# Designing a minibinder for a Complex 1 LYR domain protein

The target is the Complex 1 LYR protein domain-containing protein from Rhabditomorpha.

Target sequence: MSSAITKSAWVQLYKQLQKEAEKIPQYNYRSFYHRRIRDHFVANRAVKDVEQQKKLFQEAQKELESLKRQVVFCSLYPHNKTIVEQKLGH

Starting binder sequence: DDFDELIANFSKEDQEDFKKSEKELFAGVESEEERKIITREIMELVKIAKKLLKSQKSIASIKKELDKLAKKRKLSSEQLKIVFFLAQQ

Co-folded model of the target and the binder:
């Protein structure tokens, strides 16, 4: 009955995930999430089955909520930038 | 190593990235025995953190609980970030 997940919906969720990941203070976790989000987006875009698309979209929405929790948790600890992070503008 | 089961569903690239972070966590730990003890303590706290996440506690409340346990077990805030990350997987 419902339509397939649109490309626009995928792009908007991808942008939300990457925007949230950018909030992580520690560059190694931030880089890990950026890569994971990209890899999942590329893989999920290739799926043509409508019911599988819906399942994967819901899983990505759960990933966004999990990522928001990680951002809050990590932000409750002090973080001093390393020399490497300072030189890279992070 | 002991984290392999917890990250088995990650891509190979994500597993490699996690293992780089794991190496940073054990920087300055020279004994393989110390590494094993710390890893076991992290895995135990992951189990506890998973239970706390299923409750309706706030993230700040969960942090307070984990901080108490980490202090008792002499775990760092960096190790707690790993605990919380793994507990959400």
């Amino acid at each position: 009955m419902s339509s397939a997940i649109t490309k626009s919906a995928w792009v908007q969720l991808y942008k939300q995930l990457q925007k949230e990941a950018e909030k992580i203070p520690q560059y190694n976790y931030r880089s890990f999430y950026h890569r994971r989000i990209r890899d999942h987006f590329v893989a999920n875009r290739a799926v043509k089955d409508v019911e599988q698309q819906k399942k994967l979209f819901q899983e990505a929405q759960k990933e966004l909520e999990s990522l928001k929790r990680q951002v809050v948790f990590c932000s409750l600890y002090p973080h001093n930038k390393t020399i490497v992070e300072q030189k890279l503008g992070h | 190593d002991d984290f392999d089961e917890l990250i088995a569903n990650f891509s190979k690239e994500d597993q490699e990235d996690f293992k780089k972070s794991e190496k940073e966590l054990f920087a300055g730990v020279e004994s393989e025995e110390e590494r094993k003890i710390i890893t076991r303590e992290i895995m135990e706290l992951v189990k506890i953190a998973k239970k706390l996440l299923k409750s309706q506690k706030s993230i700040a409340s969960i942090k307070k609980e984990l901080d108490k346990l980490a202090k008792k077990r002499k775990l760092s805030s960096e190790q707690l970030k790993i605990v919380f990350f793994l507990a959400q997987q």

All structures and outcomes here are computed predictions, and none has been measured in an experiment.

## The surface around target F73 and the edge at N28

Is binder mutation L66I likely to hurt the interaction with the target?

Prediction: Yes, it likely does, so the starting sequence remains the working design. L66, in binder helix 4, rests against target F73, whereas isoleucine finds no steady contact. Branching closer to the backbone may keep it from reaching the ring.

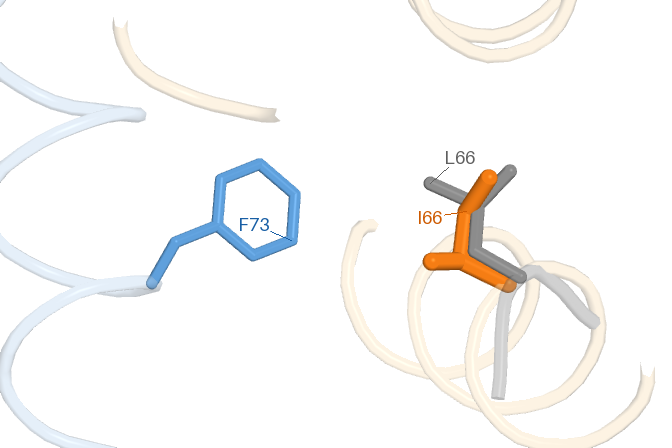
L66I beside target F73, with the old side chain gray, the new one orange and the target residue blue. Only one of the repeated predictions is pictured each time, with dashes for its possible hydrogen bonds; the text counts only contacts that most of the models share.

Does L80D weaken or strengthen the association?

Prediction: It weakens it greatly. L80, in binder helix 5, lies against target F73 and Y77, and with aspartate no reliable bound arrangement emerges. Burying a charge against these rings is probably costly.

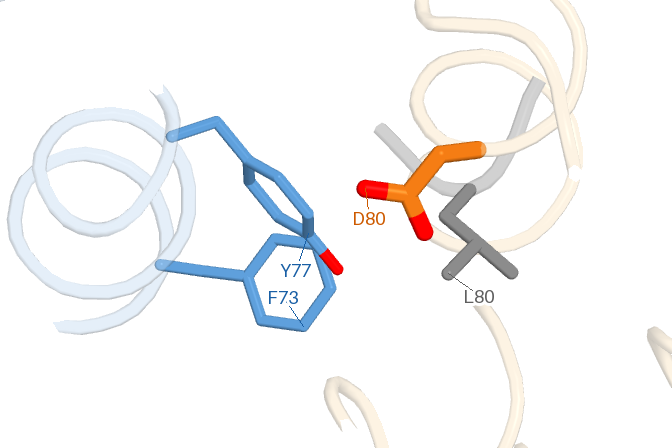
L80D laid onto the earlier design's pose, with target F73 and Y77.

Is the E24F mutant a poorer binder than the working design?

Prediction: No, it is a better one, and E24F is carried forward. In binder helix 2, glutamate only grazes target N28, while phenylalanine settles against it. Binder F18 also gains contact with target F32, and binder E78 a backbone hydrogen bond with target Y29, so the benefit may be partly indirect.

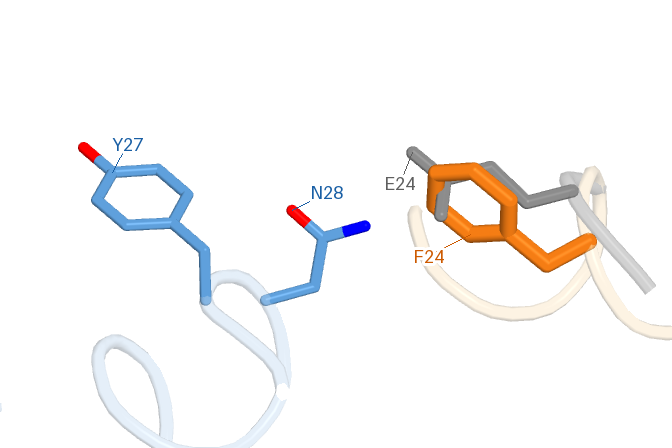
E24F with target Y27 and N28.

## The aromatic core and its rim

Would F85N be expected to hurt the interaction?

Prediction: Yes, severely. F85, in binder helix 5, meets target F32 and Y33, and the mutant cannot be placed with confidence. A small polar amide probably cannot fill the space against these aromatic residues.

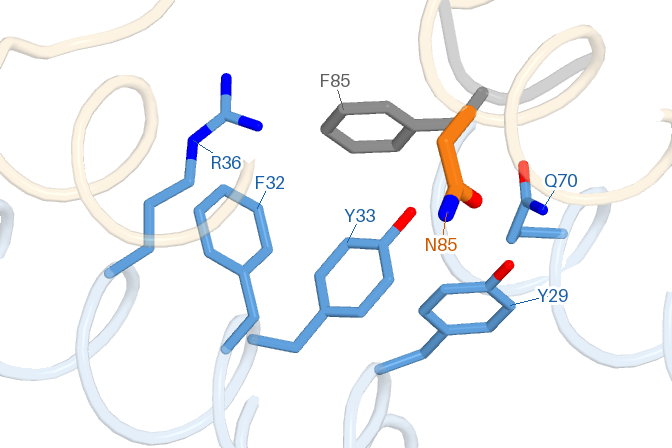
F85N laid onto the earlier design's pose, with target Y29, F32, Y33 and Q70.

Does F84I loosen or tighten the association?

Prediction: It loosens it greatly. Binder F84 spans target R69, Q70 and F73. Isoleucine touches F73 and Y77 instead, the binder shifts, and its L66 leaves F73. The broad ring seems necessary to seat helix 5 against R69 and Q70.

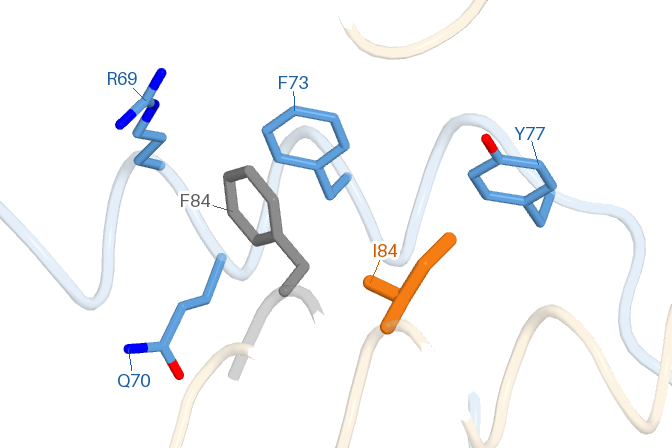
F84I with target R69, Q70, F73 and Y77.

Does K63F make a poorer binder than the working design?

Prediction: No, a better one, and K63F is kept. In binder helix 4, lysine lies along target F73, L76 and Y77, while phenylalanine covers V72, F73 and L76. This nonpolar patch plausibly prefers a ring to a charged chain. The binder also shifts, bringing its F10 onto target F32 and taking its F24 off target N28.

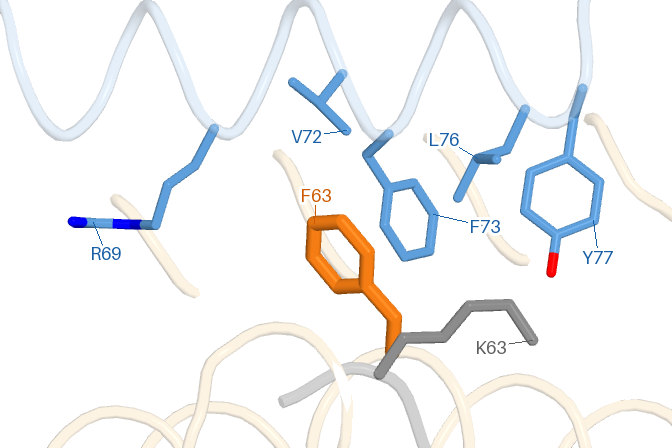
K63F with target V72, F73, L76 and Y77.

Is L80P likely to harm the interaction?

Prediction: Yes, badly. Binder L80 sits against target F73 and Y77, but the proline mutant has no dependable placement. Proline offers less nonpolar reach and may distort helix 5. Together with L80D, this suggests a need for a hydrophobic residue that suits a helix.

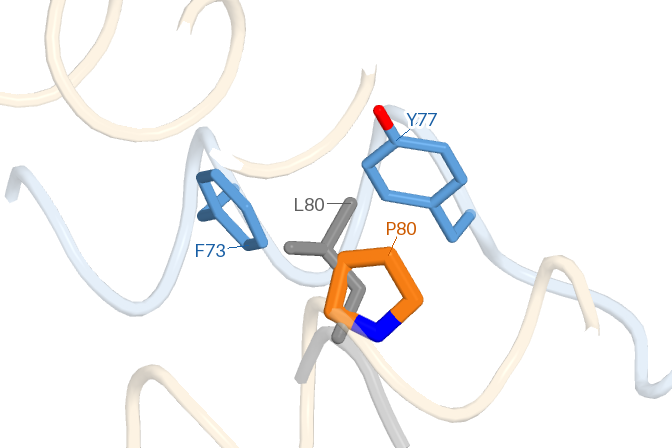
L80P laid onto the earlier design's pose, with target F73 and Y77.

Does I59V weaken or strengthen binding?

Prediction: It does neither to any clear degree, and is not adopted here. Either side chain, in binder helix 4, leans on target R69, so isoleucine's extra carbon appears dispensable.

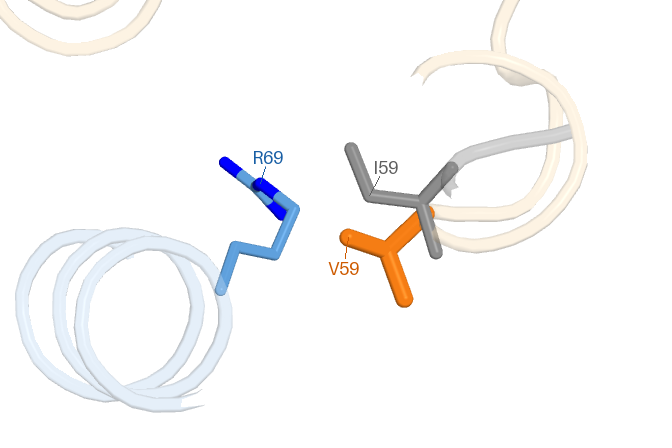
I59V with target R69.

Is the F24Y mutant a poorer binder than the working design?

Prediction: No, it is about equivalent, and F24 stays. Binder F24 now only brushes target N80 and E85, while tyrosine rests on the target's K81. This peripheral position seems to accept either ring.

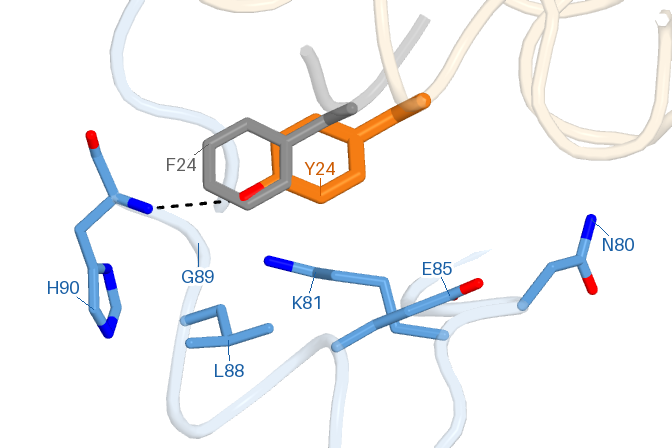
F24Y with target N80, K81 and E85.

Could F85Q hurt the interaction?

Prediction: Yes, it likely hurts it greatly. Binder F85 nestles among target Y29, F32, Y33 and Q70, and glutamine yields no trustworthy complex. Although longer than asparagine, it fails in the same way, which points to a need for nonpolar bulk.

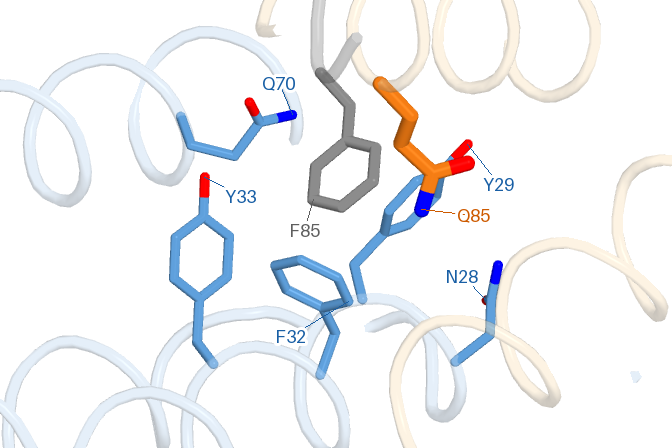
F85Q laid onto the earlier design's pose, with target Y29, F32, Y33 and Q70.

## Target Y29 and the polar site at S66

Does S76Q+K81F+I82M weaken or strengthen the association?

Prediction: It weakens it. In a binder loop, Q76 skims target V84, where serine had no steady partner. In helix 5, F81 keeps lysine's contacts with target F73, C74 and Y77 and adds Q26 and Y29, but loses the hydrogen bond to the Y77 backbone. Binder M82 retains isoleucine's backbone hydrogen bond with Y29. The binder shifts, and its D14 loses a salt bridge to target R35. No single mutation can be blamed.

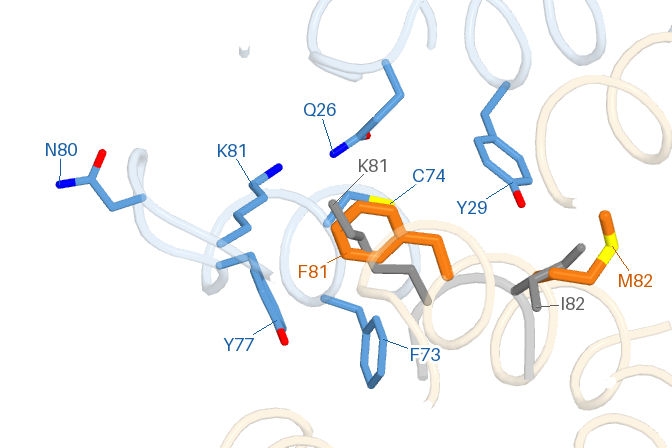
K81F+I82M with target Q26, Y29, F73, C74 and Y77.

Does Q88S give a poorer binder than the working design?

Prediction: Yes, a far poorer one. Q88, at the end of binder helix 5, hydrogen bonds with target S66, R69 and Q70, including the S66 backbone. The mutant has no reliable placement, probably because serine is too short to bridge these partners.

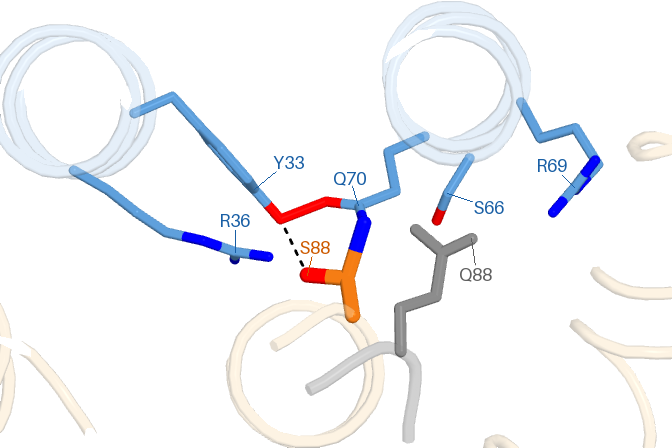
Q88S with target S66, R69 and Q70.

Is I59V+K81I+I82F likely to hurt the interaction?

Prediction: No, it should help, and this mutant becomes the working design. Binder V59 reaches target V72 and F73 as well as R69. Binder I81 gives up lysine's F73 contact and hydrogen bond to Y77, but lies among target Y29, C74 and Y77. Binder F82 keeps the backbone hydrogen bond with Y29 and now presses against that residue too. Since I59V alone changes little, better nonpolar coverage of Y29 is a plausible cause, though the contributions are not separated.

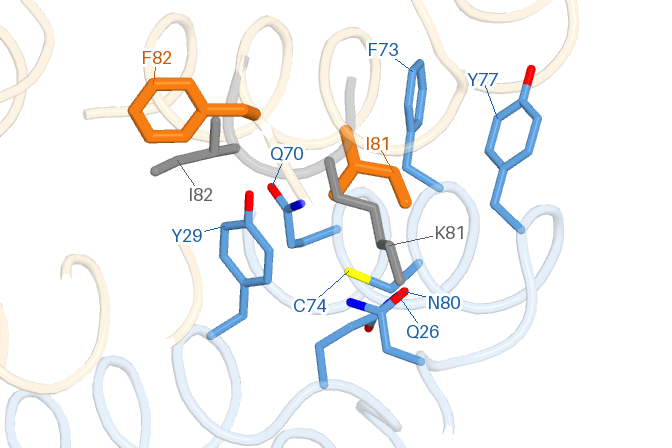
K81I+I82F with target Y29, F73, C74 and Y77.

Does D17L+S21A+Q88R loosen or tighten the association?

Prediction: It loosens it greatly, leaving no credible bound arrangement. In binder helix 2, D17 forms a salt bridge with target R35 and S21 hydrogen bonds with target N28, which leucine and alanine side chains cannot do. Arginine in place of binder Q88 would also put positive charge near target R69. Any of these could contribute.

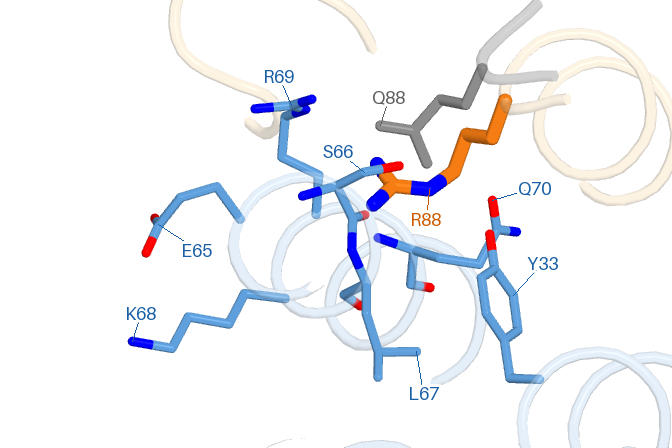
Q88R laid onto the earlier design's pose, with target S66, R69 and Q70.

Is the Q88L mutant a poorer binder than the working design?

Prediction: Yes, it is poorer. Leucine touches target Q70 but forfeits glutamine's hydrogen bonds with S66, R69 and Q70. Similar bulk may preserve the fit without replacing the polar interactions.

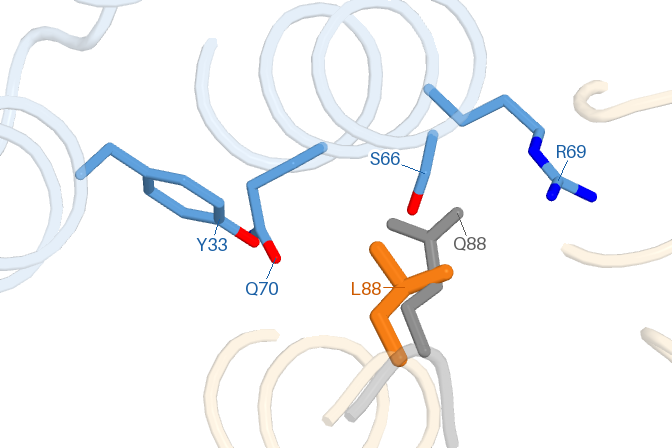
Q88L with target Y33, S66, R69 and Q70.

Would F82W harm the interaction?

Prediction: No, it probably stays about the same, and F82 is retained. Tryptophan still lies against target Y29, though without the backbone hydrogen bond. The larger ring brings no evident advantage.

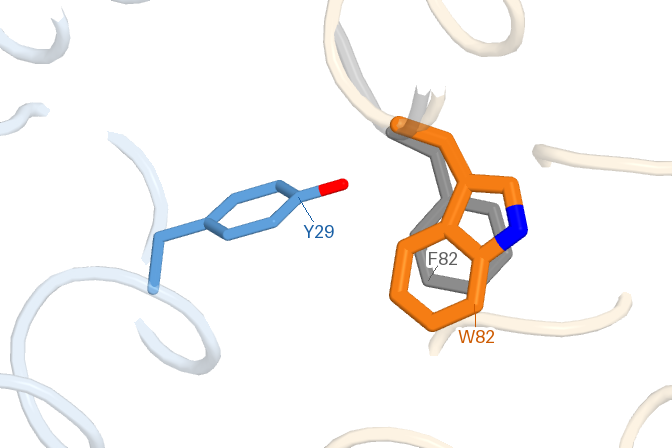
F82W with target Y29.

Does D17L+I81V+F82S weaken or strengthen binding?

Prediction: It weakens it greatly. Binder L17 touches target N28 and S31 but loses aspartate's Y27 contact and R35 salt bridge. Binder V81 no longer reaches target C74, and binder S82 keeps only the backbone hydrogen bond with target Y29. Lost charge pairing and thinner packing may both matter, but their shares are unknown.

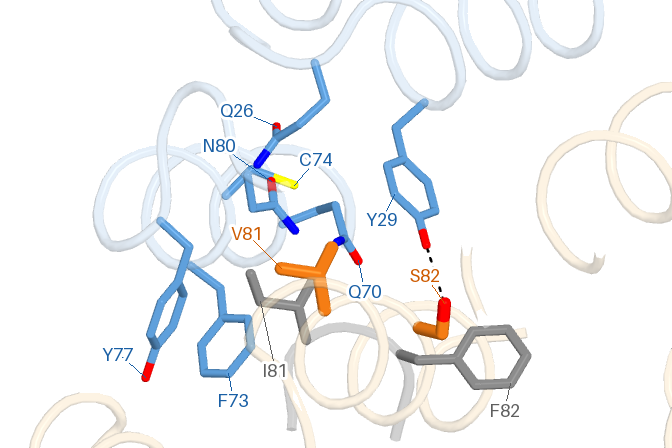
I81V+F82S with target Y29, C74 and Y77.

## The whole interface

The best design carries E24F+I59V+K63F+K81I+I82F and is predicted to bind far better than the start, with a confidently modelled interface.

Final sequence: DDFDELIANFSKEDQEDFKKSEKFLFAGVESEEERKIITREIMELVKIAKKLLKSQKSVASIFKELDKLAKKRKLSSEQLIFVFFLAQQ

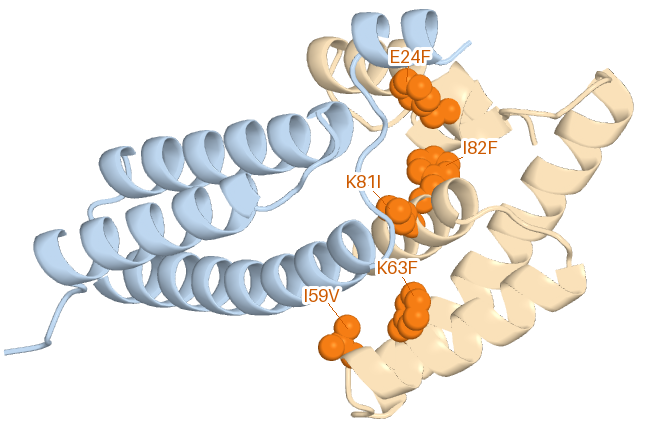
The final complex, with the target pale blue, the binder pale orange and side chains that differ from the start as orange spheres.

The predictions favor a binder anchored by helix 5. It needs leucine at 80 against target F73 and Y77, phenylalanine at 84 across target R69, Q70 and F73, and phenylalanine at 85 among target Y29, F32 and Y33. Glutamine at 88 supplies both reach and hydrogen bonds at target S66, R69 and Q70.

Around this core, they favor phenylalanine at binder position 63 and leucine at 66 near target F73, and isoleucine at 81 together with an aromatic residue at 82 against target Y29. Binder position 24 accepts phenylalanine or tyrosine, and 59 isoleucine or valine.

They argue against charge or proline at binder position 80, isoleucine at 84, polar amides at 85, and a short or nonpolar side chain at 88. Keeping binder D17 and S21 as polar partners for target R35 and N28 is prudent, although that evidence comes only from combined mutations.